Researcher: The target is the polymerase nucleotidyl transferase domain-containing protein from Archaea.

Target sequence: MKSKKSVETDIIKKQVNKILQDLGTSAQKIILFGSRARKDFTPLSDYDVLIITEKPFEINKKMSISKNIRQYLAHLGLDVDVTIKSVNEVNILKDKPGSIVRNALKEGIAL

Starting nanobody sequence: DVQLQASGGGSVQAGGSLRLSCVASQNISTFAVIGWYRQVPGSQRERVALILGDIILYAGSVEGRFTISRDNAKNSIYLQMNNLKPEDSAVYYCRALYGEEYWGQGTQVTVSS

In silico complex, binder last:
């Protein structure tokens, strides 16, 4: 039996993977972090998601993709903050204090 | 459930043009992805063009020759294909992502040399 959180994160994983496939790439990993991963959330808390892609995007394209994924998930009833980083960007940022990547890797749950 | 109806295929000589149309049964402004794919027998379907919100992407082989567009008032998606080449011959499918994946039935494009 799936929890309500598990159903919602399954939807996020499915939709993100479908969009990335259409863009000609794939997620190496999708990480839930923040209050939903720490289990200190309210019913209306956002989902914080780090998408680690195999291939990088240009910065402007990455921002637009993140925005479009967030807007699409909102149409499905899910409030999701989306951060996209390539494998190479993760390798650079994972050791930087205060980075979203370091925090997500430290506390996050792989979807 | 989303229904997609593709049309506009046909036979043309190399260098010619065709415009494909795809009509959706519901409001396309909420779709995550809308686009066109094509398939030659014996090969996998390949992406030709797609729209993701304000982002438009083309396959390298068609960039500069094909233009994807949409008309939200008509729930329609278009592919303008100019300077057609024999290697563009394929069945063209429109596709939408809205919760689930939906495909049109395809329309044949045949380009003769």
């Amino acid at each position: 039996m799936k929890s309500k959180k598990s159903v919602e994160t399954d939807i996020i994983k499915k939709q993100v993977n479908k969009i990335l496939q259409d863009l000609g790439t794939s997620a190496q990993k999708i990480i839930l972090f923040g209050s939903r991963a720490r289990k200190d959330f309210t019913p209306l808390s956002d989902y914080d998601v780090l998408i680690i892609t195999e291939k990088p995007f240009e910065i402007n394209k990455k921002m637009s993709i993140s925005k479009n994924i967030r807007q699409y998930l909102a149409h499905l009833g899910l409030d999701v903050d989306v951060t996209i980083k390539s494998v190479n960007e993760v390798n650079i940022l994972k050791d930087k204090p205060g980075s979203i990547v370091r925090n997500a890797l430290k506390e996050g749950i792989a979807l | 459930d989303v229904q997609l109806q593709a049309s506009g295929g046909g036979s043309v000589q190399a260098g010619g043009s065709l415009r494909l149309s795809c009509v959706a049964s519901q409001n396309i402004s909420t779709f995550a992805v809308i686009g066109w794919y094509r398939q030659v027998p014996g090969s996998q379907r390949e992406r030709v063009a797609l729209i993701l919100g304000d982002i438009i992407l083309y396959a390298g082989s068609v960039e500069g020759r094909f233009t994807i567009s949409r008309d939200n008032a008509k729930n329609s998606i278009y592919l303008q294909m100019n300077n057609l080449k024999p290697e563009d011959s394929a069945v063209y499918y429109c596709r939408a992502l809205y919760g689930e994946e939906y495909w049109g039935q395809g329309t044949q494009v045949t380009v003769s040399s």

Modeller: Everything said here about structure, binding or affinity is a computed prediction, and none of it has been measured.

Researcher: Numbering runs straight along each chain. The first step combines T30S in CDR1 with G99L and E100N in CDR3. I'd welcome your opinion on whether the set pushes the binder's predicted affinity up or down.

Modeller: Up, plainly, in the prediction, so all three become the parent. Thr30 only grazes the target's Tyr72 and His75, while Ser30 rests against His75. Residue 99 keeps its backbone hydrogen bonds to the target's Gln15 and Tyr72, and Leu99 adds side-chain contact with Leu76. At 100, a salt bridge to the target's Lys14 becomes a hydrogen bond. Binder Tyr37 also loses its hydrogen bond to Asp22. The new nonpolar contact at Leu76 probably helps, but the three mutations aren't separated.

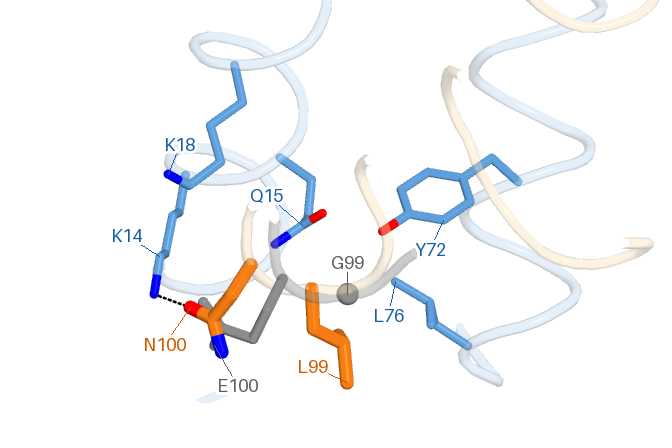
G99L and E100N near the target's Lys14, Gln15, Lys18, Tyr72 and Leu76, with the old side chains gray, the new ones orange and the target's residues blue. The close-ups each come from a single predicted structure, whose polar contacts are dashed; the discussion ignores those that don't recur across predictions.

Researcher: Next come A32Y in CDR1, L57D in CDR2 and L99G in CDR3. Does this variant show enhanced predicted affinity over the parent?

Modeller: No, it is greatly diminished in the prediction, and the parent stays. In the parent, Ala32 sits against the target's Ile19 and Tyr72, Leu57 lightly touches Leu23 and Lys61, and Leu99 covers Leu76. The model finds no dependable placement for the variant, so its new contacts can't be read. L99G does remove the side chain that meets Leu76, which may contribute, though the blame can't be divided among the three.

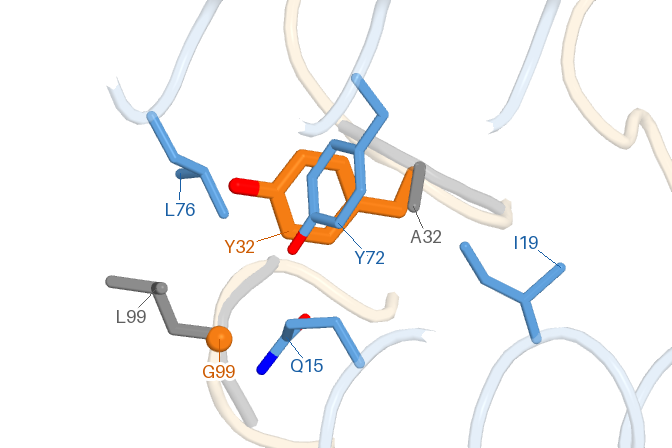
L99G and A32Y, laid onto the earlier design's pose, with the target's Gln15, Ile19, Tyr72 and Leu76.

Researcher: Now L57S in CDR2 with Y98K in CDR3. Say whether the pair raises predicted binding.

Modeller: It doesn't; the model lowers it by a large margin, and the parent is kept. Leu57 makes only slight contact with the target's Leu23 and Lys61, whereas Tyr98 lies against Leu76. With both changed, the predicted complex is too uncertain to show what replaces those contacts. My inference is that a charged lysine is a poor substitute for an aromatic ring beside a leucine, but L57S is present too.

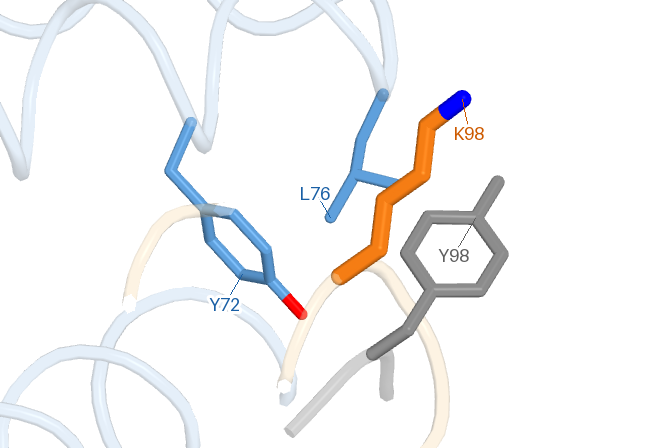
Y98K beside the target's Tyr72 and Leu76.

Researcher: The same two positions again, this time L57V and Y98R. Is the pair harmful or helpful to the modelled complex with the target?

Modeller: Harmful, and strongly so by the prediction; the parent doesn't change. Valine keeps position 57 nonpolar, where its contacts with the target's Leu23 and Lys61 are faint anyway. Arginine takes the place of Tyr98, which rests on the target's Leu76. Again no trustworthy pose emerges. As with lysine, the likely difficulty is a positive charge where an aromatic side chain meets a nonpolar one, though neither step tests position 98 alone.

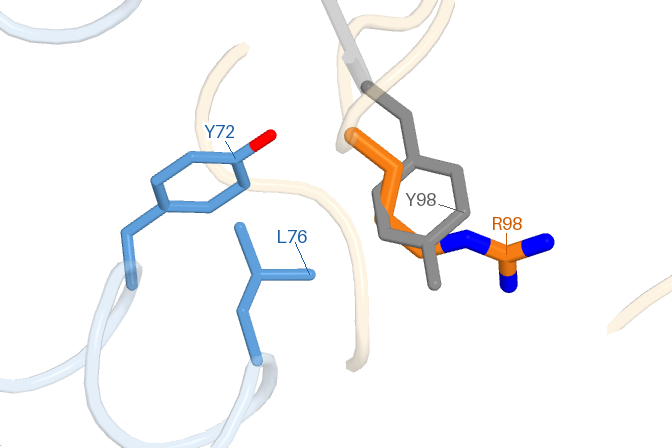
Y98R beside the target's Tyr72 and Leu76.

Researcher: Staying in CDR3, L99I and N100I are made together. Do they reduce the binder's predicted affinity for the target?

Modeller: Yes, predicted affinity seems to fall a long way, so Leu99 and Asn100 remain. In the parent, Leu99 pairs backbone hydrogen bonds to the target's Gln15 and Tyr72 with side-chain contact at Leu76. Asn100 hydrogen-bonds to Lys14. Isoleucine at 100 can't offer that polar side-chain bond, which is one plausible cost. The variant's own arrangement isn't resolved, so the part played by L99I stays open.

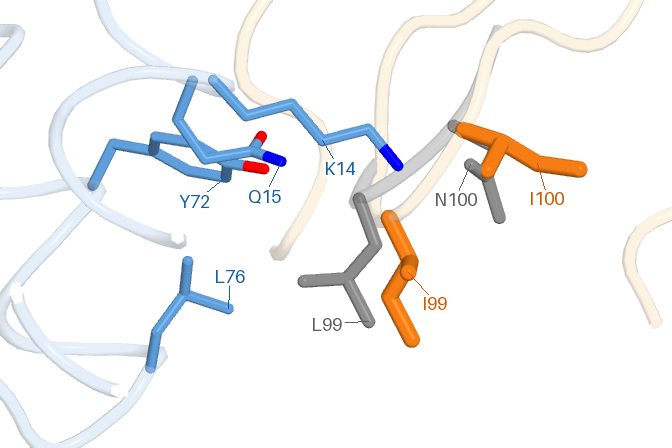
L99I and N100I, laid onto the earlier design's pose, with the target's Lys14, Gln15, Tyr72 and Leu76.

Researcher: The next step pairs D54N in CDR2 with R95H in CDR3. I'd welcome your opinion on whether it pushes predicted affinity up or down.

Modeller: Down, heavily, according to the model, and the parent carries on unchanged. Asp54 forms a salt bridge with the target's Lys67 and hydrogen bonds to Ser64 and Asn68. Arg95 forms a salt bridge with the target's Asp22. Asparagine has no charge to offer Lys67, and histidine is a weaker positive partner than arginine, so weakened charge pairing is a reasonable inference. The new contacts can't be seen with any confidence, and the two effects can't be split.

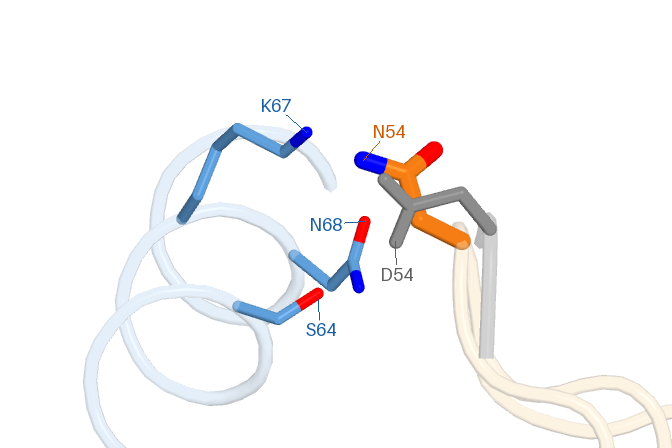
D54N, laid onto the earlier design's pose, with the target's Ser64, Lys67 and Asn68.

Researcher: Consider I55L in CDR2 with N100E in CDR3, which puts the original glutamate back. Does this variant show enhanced predicted affinity over the parent?

Modeller: Yes, greatly enhanced in the prediction, and both mutations join the parent. Ile55 touches the target's Ser64 and Ile65; Leu55 keeps Ile65. Glu100 replaces a hydrogen bond to the target's Lys14 with a salt bridge. Elsewhere, Tyr37 regains its hydrogen bond to Asp22, Leu52 reaches Ile65, and Asp54 adds a backbone hydrogen bond to Asn68. Opposite charges at Glu100 and Lys14 probably help, but I55L may matter as well.

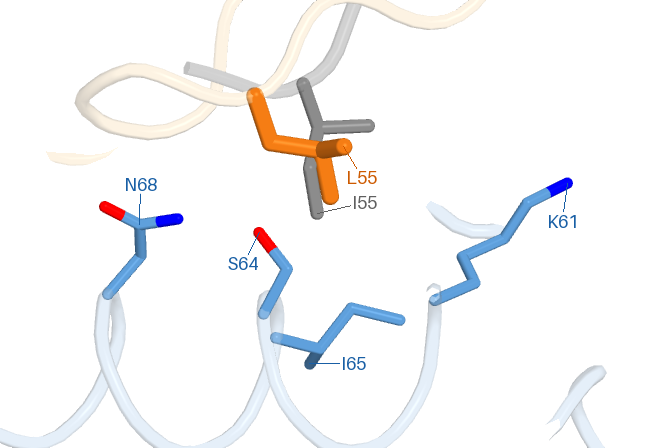
I55L near the target's Lys61, Ser64, Ile65 and Asn68.

Researcher: From that parent, CDR3 receives L99H and E100Y. Say whether this raises predicted binding.

Modeller: It doesn't; predicted binding drops sharply, and the parent holds. Leu99 meets the target's Leu76 while its backbone hydrogen-bonds to Gln15 and Tyr72, and Glu100 has its salt bridge with Lys14. Tyrosine brings no negative charge to that lysine, and histidine is more polar than leucine beside Leu76. Either could account for the loss. The model can't settle how the variant would sit, so I can't choose between them.

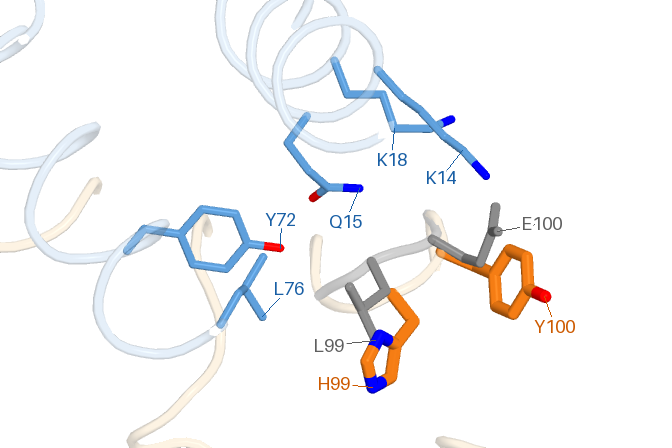
L99H and E100Y, laid onto the earlier design's pose, with the target's Lys14, Gln15, Lys18, Tyr72 and Leu76.

Researcher: Three mutations now: L50F in CDR2, with L99S and E101F in CDR3. Is the set harmful or helpful to the modelled complex with the target?

Modeller: Harmful, by a wide margin in the prediction; none is carried forward. Leu50 lies against the target's Asp22, Leu99 against Leu76, and Glu101 forms a salt bridge with Lys18. The variant's interface is too poorly defined to compare. E101F certainly removes the acidic partner for Lys18, and L99S shortens a nonpolar side chain to a small polar one. Those are likely costs, without a way to weigh them against L50F.

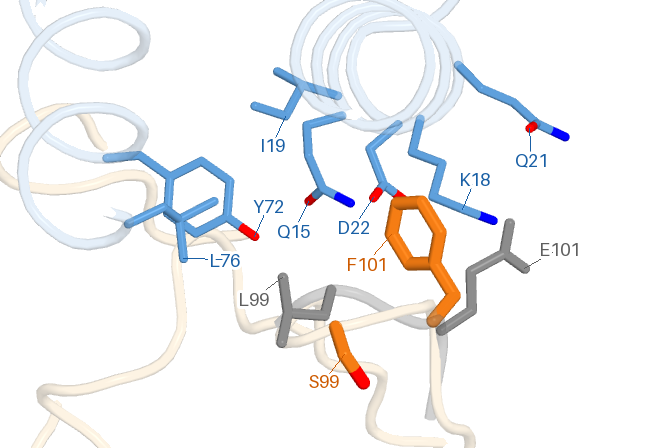
L99S and E101F, laid onto the earlier design's pose, with the target's Gln15, Lys18, Ile19, Gln21, Asp22, Tyr72 and Leu76.

Researcher: The next pair is D54Y in CDR2 and L97Y in CDR3. Does it reduce the binder's predicted affinity for the target?

Modeller: Yes, predicted affinity seems to decrease greatly, and the parent is retained. Asp54 holds the target's Lys67 through a salt bridge and also hydrogen-bonds to Asn68. Leu97 rests on Lys18 and Ile19. Tyrosine at 54 gives up the negative charge facing Lys67, the clearest chemical loss here. What the larger ring does at 97 is unknown, because the model gives no reliable view of the new interface.

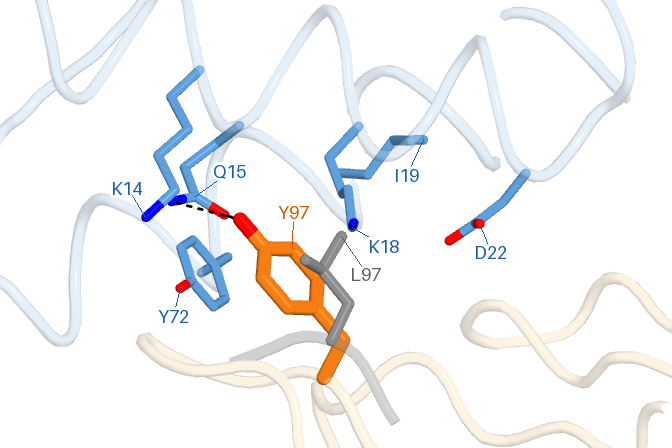
L97Y near the target's Lys14, Gln15, Lys18, Ile19, Asp22 and Tyr72.

Researcher: Position 97 comes up again, with L97I alongside E100M, both in CDR3. I'd welcome your opinion on whether they push predicted affinity up or down.

Modeller: Down, and far down in the prediction, so Leu97 and Glu100 stay. Leu97 touches the target's Lys18 and Ile19, and isoleucine is a similar size and equally nonpolar. The larger chemical change is at 100, where uncharged methionine can't form the salt bridge with Lys14. That is my suspected cause, but the modelled pose is unsettled and L97I could also contribute.

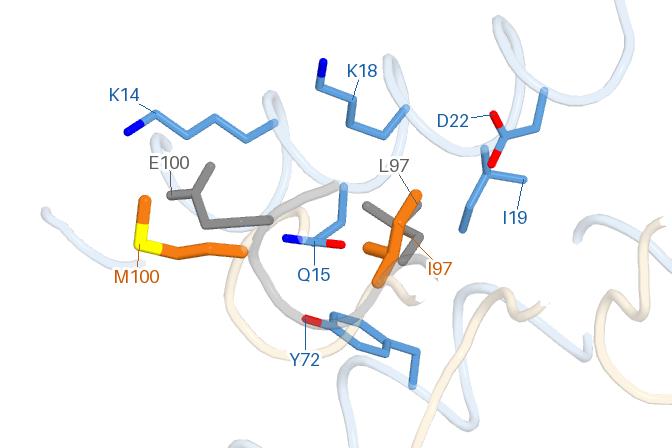
L97I and E100M near the target's Lys14, Gln15, Lys18, Ile19, Asp22 and Tyr72.

Researcher: What about L50Y in CDR2 and E100W in CDR3? Does this variant show enhanced predicted affinity over the parent?

Modeller: No, it is computed to be much diminished, and the parent is unaltered. Leu50 sits against the target's Asp22, while Glu100 pairs with Lys14. Tryptophan, like the other uncharged replacements at 100, leaves that lysine without its acidic partner, a probable cost. Tyrosine at 50 is bulkier than leucine, but no convincing pose shows whether it fits, so its share is uncertain.

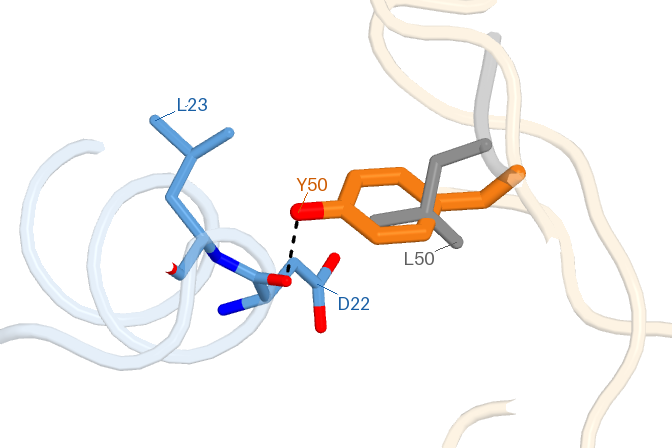
L50Y near the target's Asp22 and Leu23.

Researcher: Then V33P in CDR1 with E100G in CDR3. Say whether the pair raises predicted binding.

Modeller: It doesn't; the model plainly lowers it, and the parent remains. This time the interface can be read. Val33 touches the target's Asp22, whereas Pro33 shifts to Ile19 and Tyr72. Gly100 has no lasting contact with the target, so the salt bridge to Lys14 is gone. Leu57 gains contact with Leu23, but Ala32 loses Ile19, and Leu52 loses both Ile19 and Leu23. The missing charge pair likely hurts, though V33P came with it.

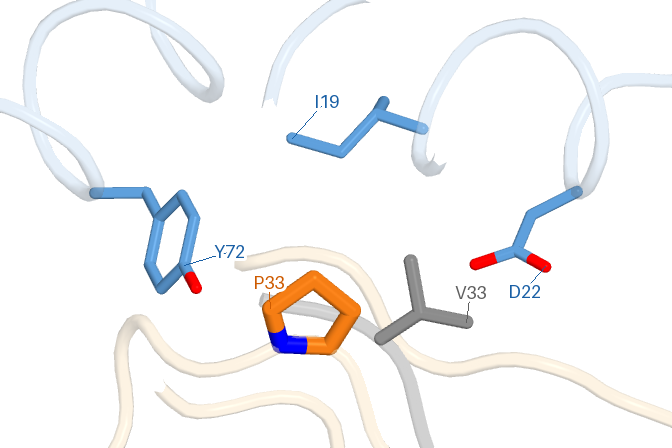
V33P near the target's Ile19, Asp22 and Tyr72.

Researcher: CDR1 alone is altered next, by S29Q and V33S. Is the pair harmful or helpful to the modelled complex with the target?

Modeller: Helpful, by a plain margin in the prediction, and both enter the parent. Ser29 has no steady contact, while Gln29 makes a backbone hydrogen bond to the target's His75. Val33 merely lies against Asp22; Ser33 hydrogen-bonds to it. Ala32 gains a backbone hydrogen bond to Asn68 and Leu55 reaches Lys61. Against that, Tyr37 loses its bond to Asp22, and Leu52 loses Ile65 and its backbone bond to Asn68. A polar serine plausibly suits acidic Asp22 better than valine, but S29Q isn't tested separately.

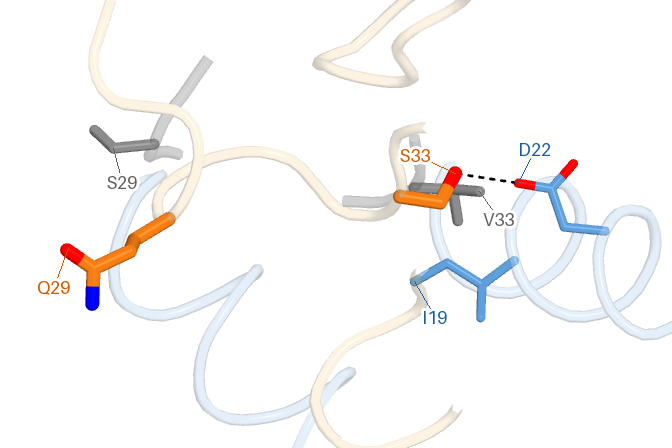
V33S and S29Q, with the target's Ile19 and Asp22.

Researcher: In CDR2, L50R and L57E are tried together. Do they reduce the binder's predicted affinity for the target?

Modeller: Yes, predicted affinity seems to decrease severely, and both leucines stay. The contacts alone don't explain it. Arg50 still touches the target's Asp22 and adds a hydrogen bond to its backbone. Glu57 gives up Leu23 for a salt bridge with Lys61. Leu97 gains Ile19, and the only listed loss elsewhere is Leu55 against Ser64. New polar contacts evidently don't guarantee a better prediction.

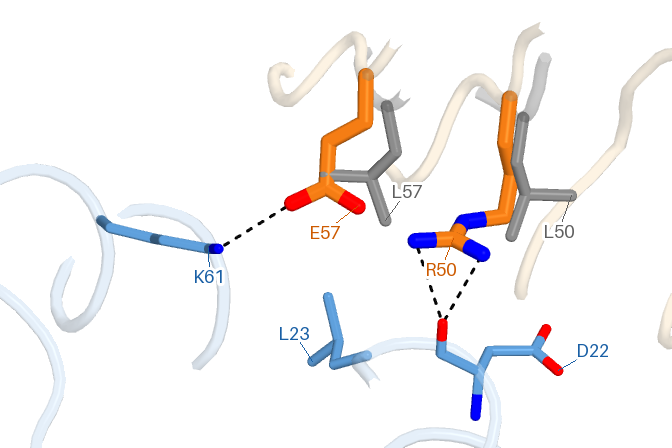
L50R and L57E near the target's Asp22, Leu23 and Lys61.

Researcher: Next, F31T in CDR1 and E100N in CDR3. I'd welcome your opinion on whether they push predicted affinity up or down.

Modeller: Down, a long way in the prediction; the parent keeps Phe31 and Glu100. Phe31 only skims the target's Tyr72, and Thr31 has no steady contact. Glu100 now bridges both Lys14 and Lys18, while Asn100 just grazes Lys18. Gln29 and Ser30 let go of His75, and Tyr98 trades its contact with Leu76 for a backbone hydrogen bond to Tyr72. Losing the negative charge between two lysines is the likeliest cost, with F31T a possible contributor.

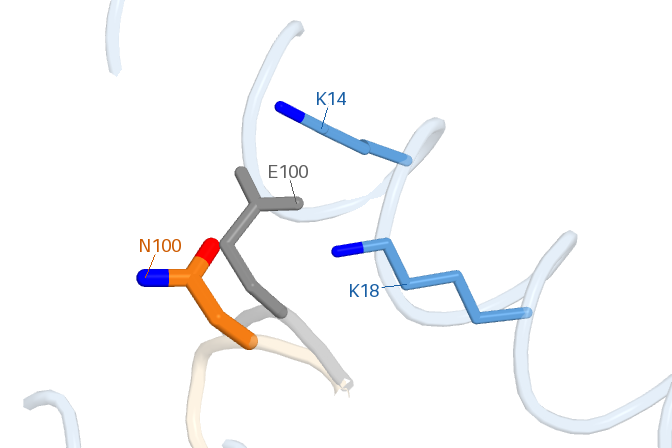
E100N near the target's Lys14 and Lys18.

Researcher: Now S30T in CDR1, reversing an earlier change, with L99R in CDR3. Does the variant show enhanced predicted affinity over the parent?

Modeller: No, the two are predicted to be comparable, so the parent stands. Thr30 rests against the target's His75 just as Ser30 does. Arg99 retains the backbone hydrogen bonds to Gln15 and Tyr72, and its side chain still touches Leu76. The unchanged contacts fit the level result. Arginine's long side chain may let it stand in for leucine here, although an offsetting effect from S30T can't be excluded.

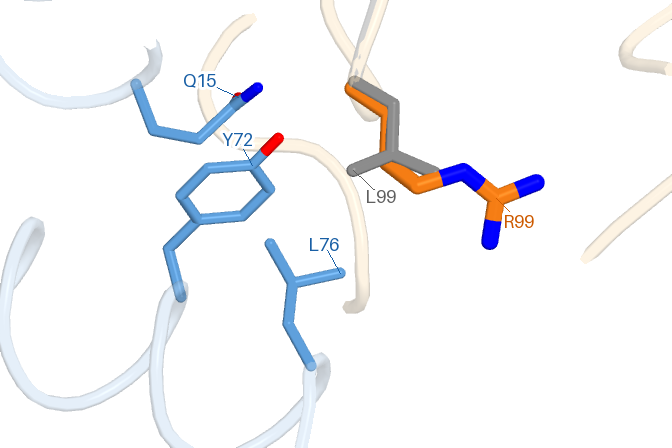
L99R near the target's Gln15, Tyr72 and Leu76.

Researcher: Three together: A32S in CDR1, with L97T and L99Q in CDR3. Say whether they raise predicted binding.

Modeller: They don't; predicted binding falls steeply, and the parent is kept. Ala32 touches the target's Ile19 and Tyr72 and makes a backbone hydrogen bond to Asn68. Leu97 lies on Lys18, and Leu99 covers Leu76. All three replacements are more polar, so lost nonpolar contact is a fair inference. The model reaches no firm pose to confirm it or to single one out.

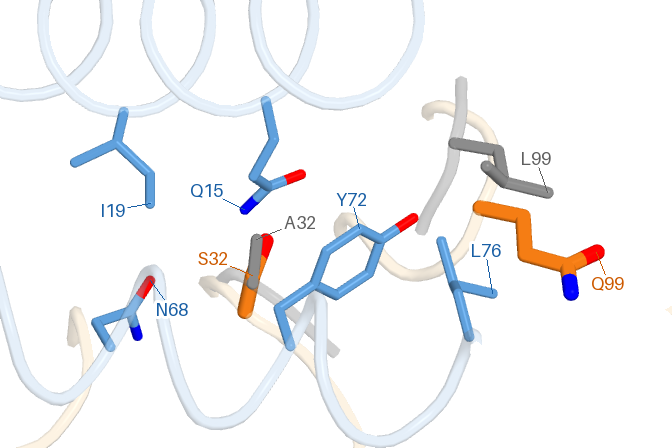
L99Q and A32S, laid onto the earlier design's pose, with the target's Gln15, Ile19, Asn68, Tyr72 and Leu76.

Researcher: Which design does that leave as the overall best?

Modeller: The parent from the S29Q and V33S step, predicted to bind far better than the start. It differs from it by S29Q, T30S, V33S, I55L and G99L; Glu100 is back to the original residue.

Final nanobody sequence: DVQLQASGGGSVQAGGSLRLSCVASQNIQSFASIGWYRQVPGSQRERVALILGDLILYAGSVEGRFTISRDNAKNSIYLQMNNLKPEDSAVYYCRALYLEEYWGQGTQVTVSS

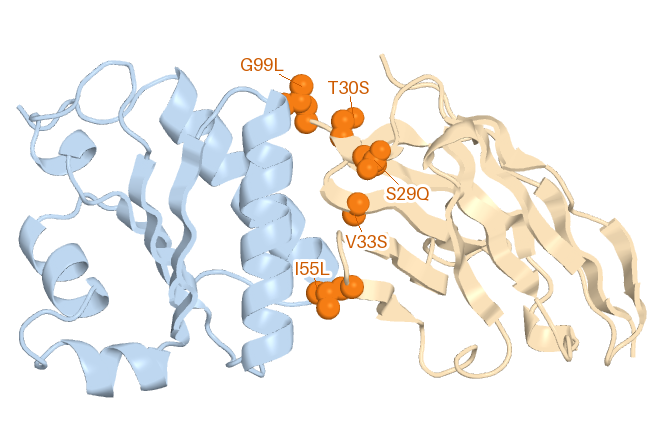
The whole final complex, with the target pale blue, the binder pale orange and the side chains that differ from the start shown as orange spheres.

Researcher: So what does this target want from a binder?

Modeller: The predictions favor matching its charges while covering its nonpolar patches. Every step combines mutations, so these are leanings rather than isolated effects.

Acidic side chains suit the lysines: Glu100 for Lys14 and Lys18, Asp54 for Lys67, and probably Glu101 for Lys18. At 100, every uncharged replacement of glutamate made from a parent carrying Leu99 accompanies a loss; asparagine was part of the first gain, but restoring glutamate was part of a larger one. Arg95 and Ser33 suit Asp22, the first by charge and the second by a hydrogen bond.

Nonpolar side chains suit the rest. Leu99 and Tyr98 cover Leu76, Leu55 meets Ile65, and Leu52 spans Ile19 and Leu23. Leucine also looks best at 50, 57 and 97, although those replacements never came alone. At 99, arginine holds level, while glycine, isoleucine, histidine, serine and glutamine all appear in variants that fall far behind. Small Ala32 is worth keeping, since tyrosine and serine there both came with large losses.

What to avoid, then, is removing the acids that face lysines, putting lysine or arginine at 98, and trading the CDR2 leucines for charged residues, even when the model draws new polar contacts for them.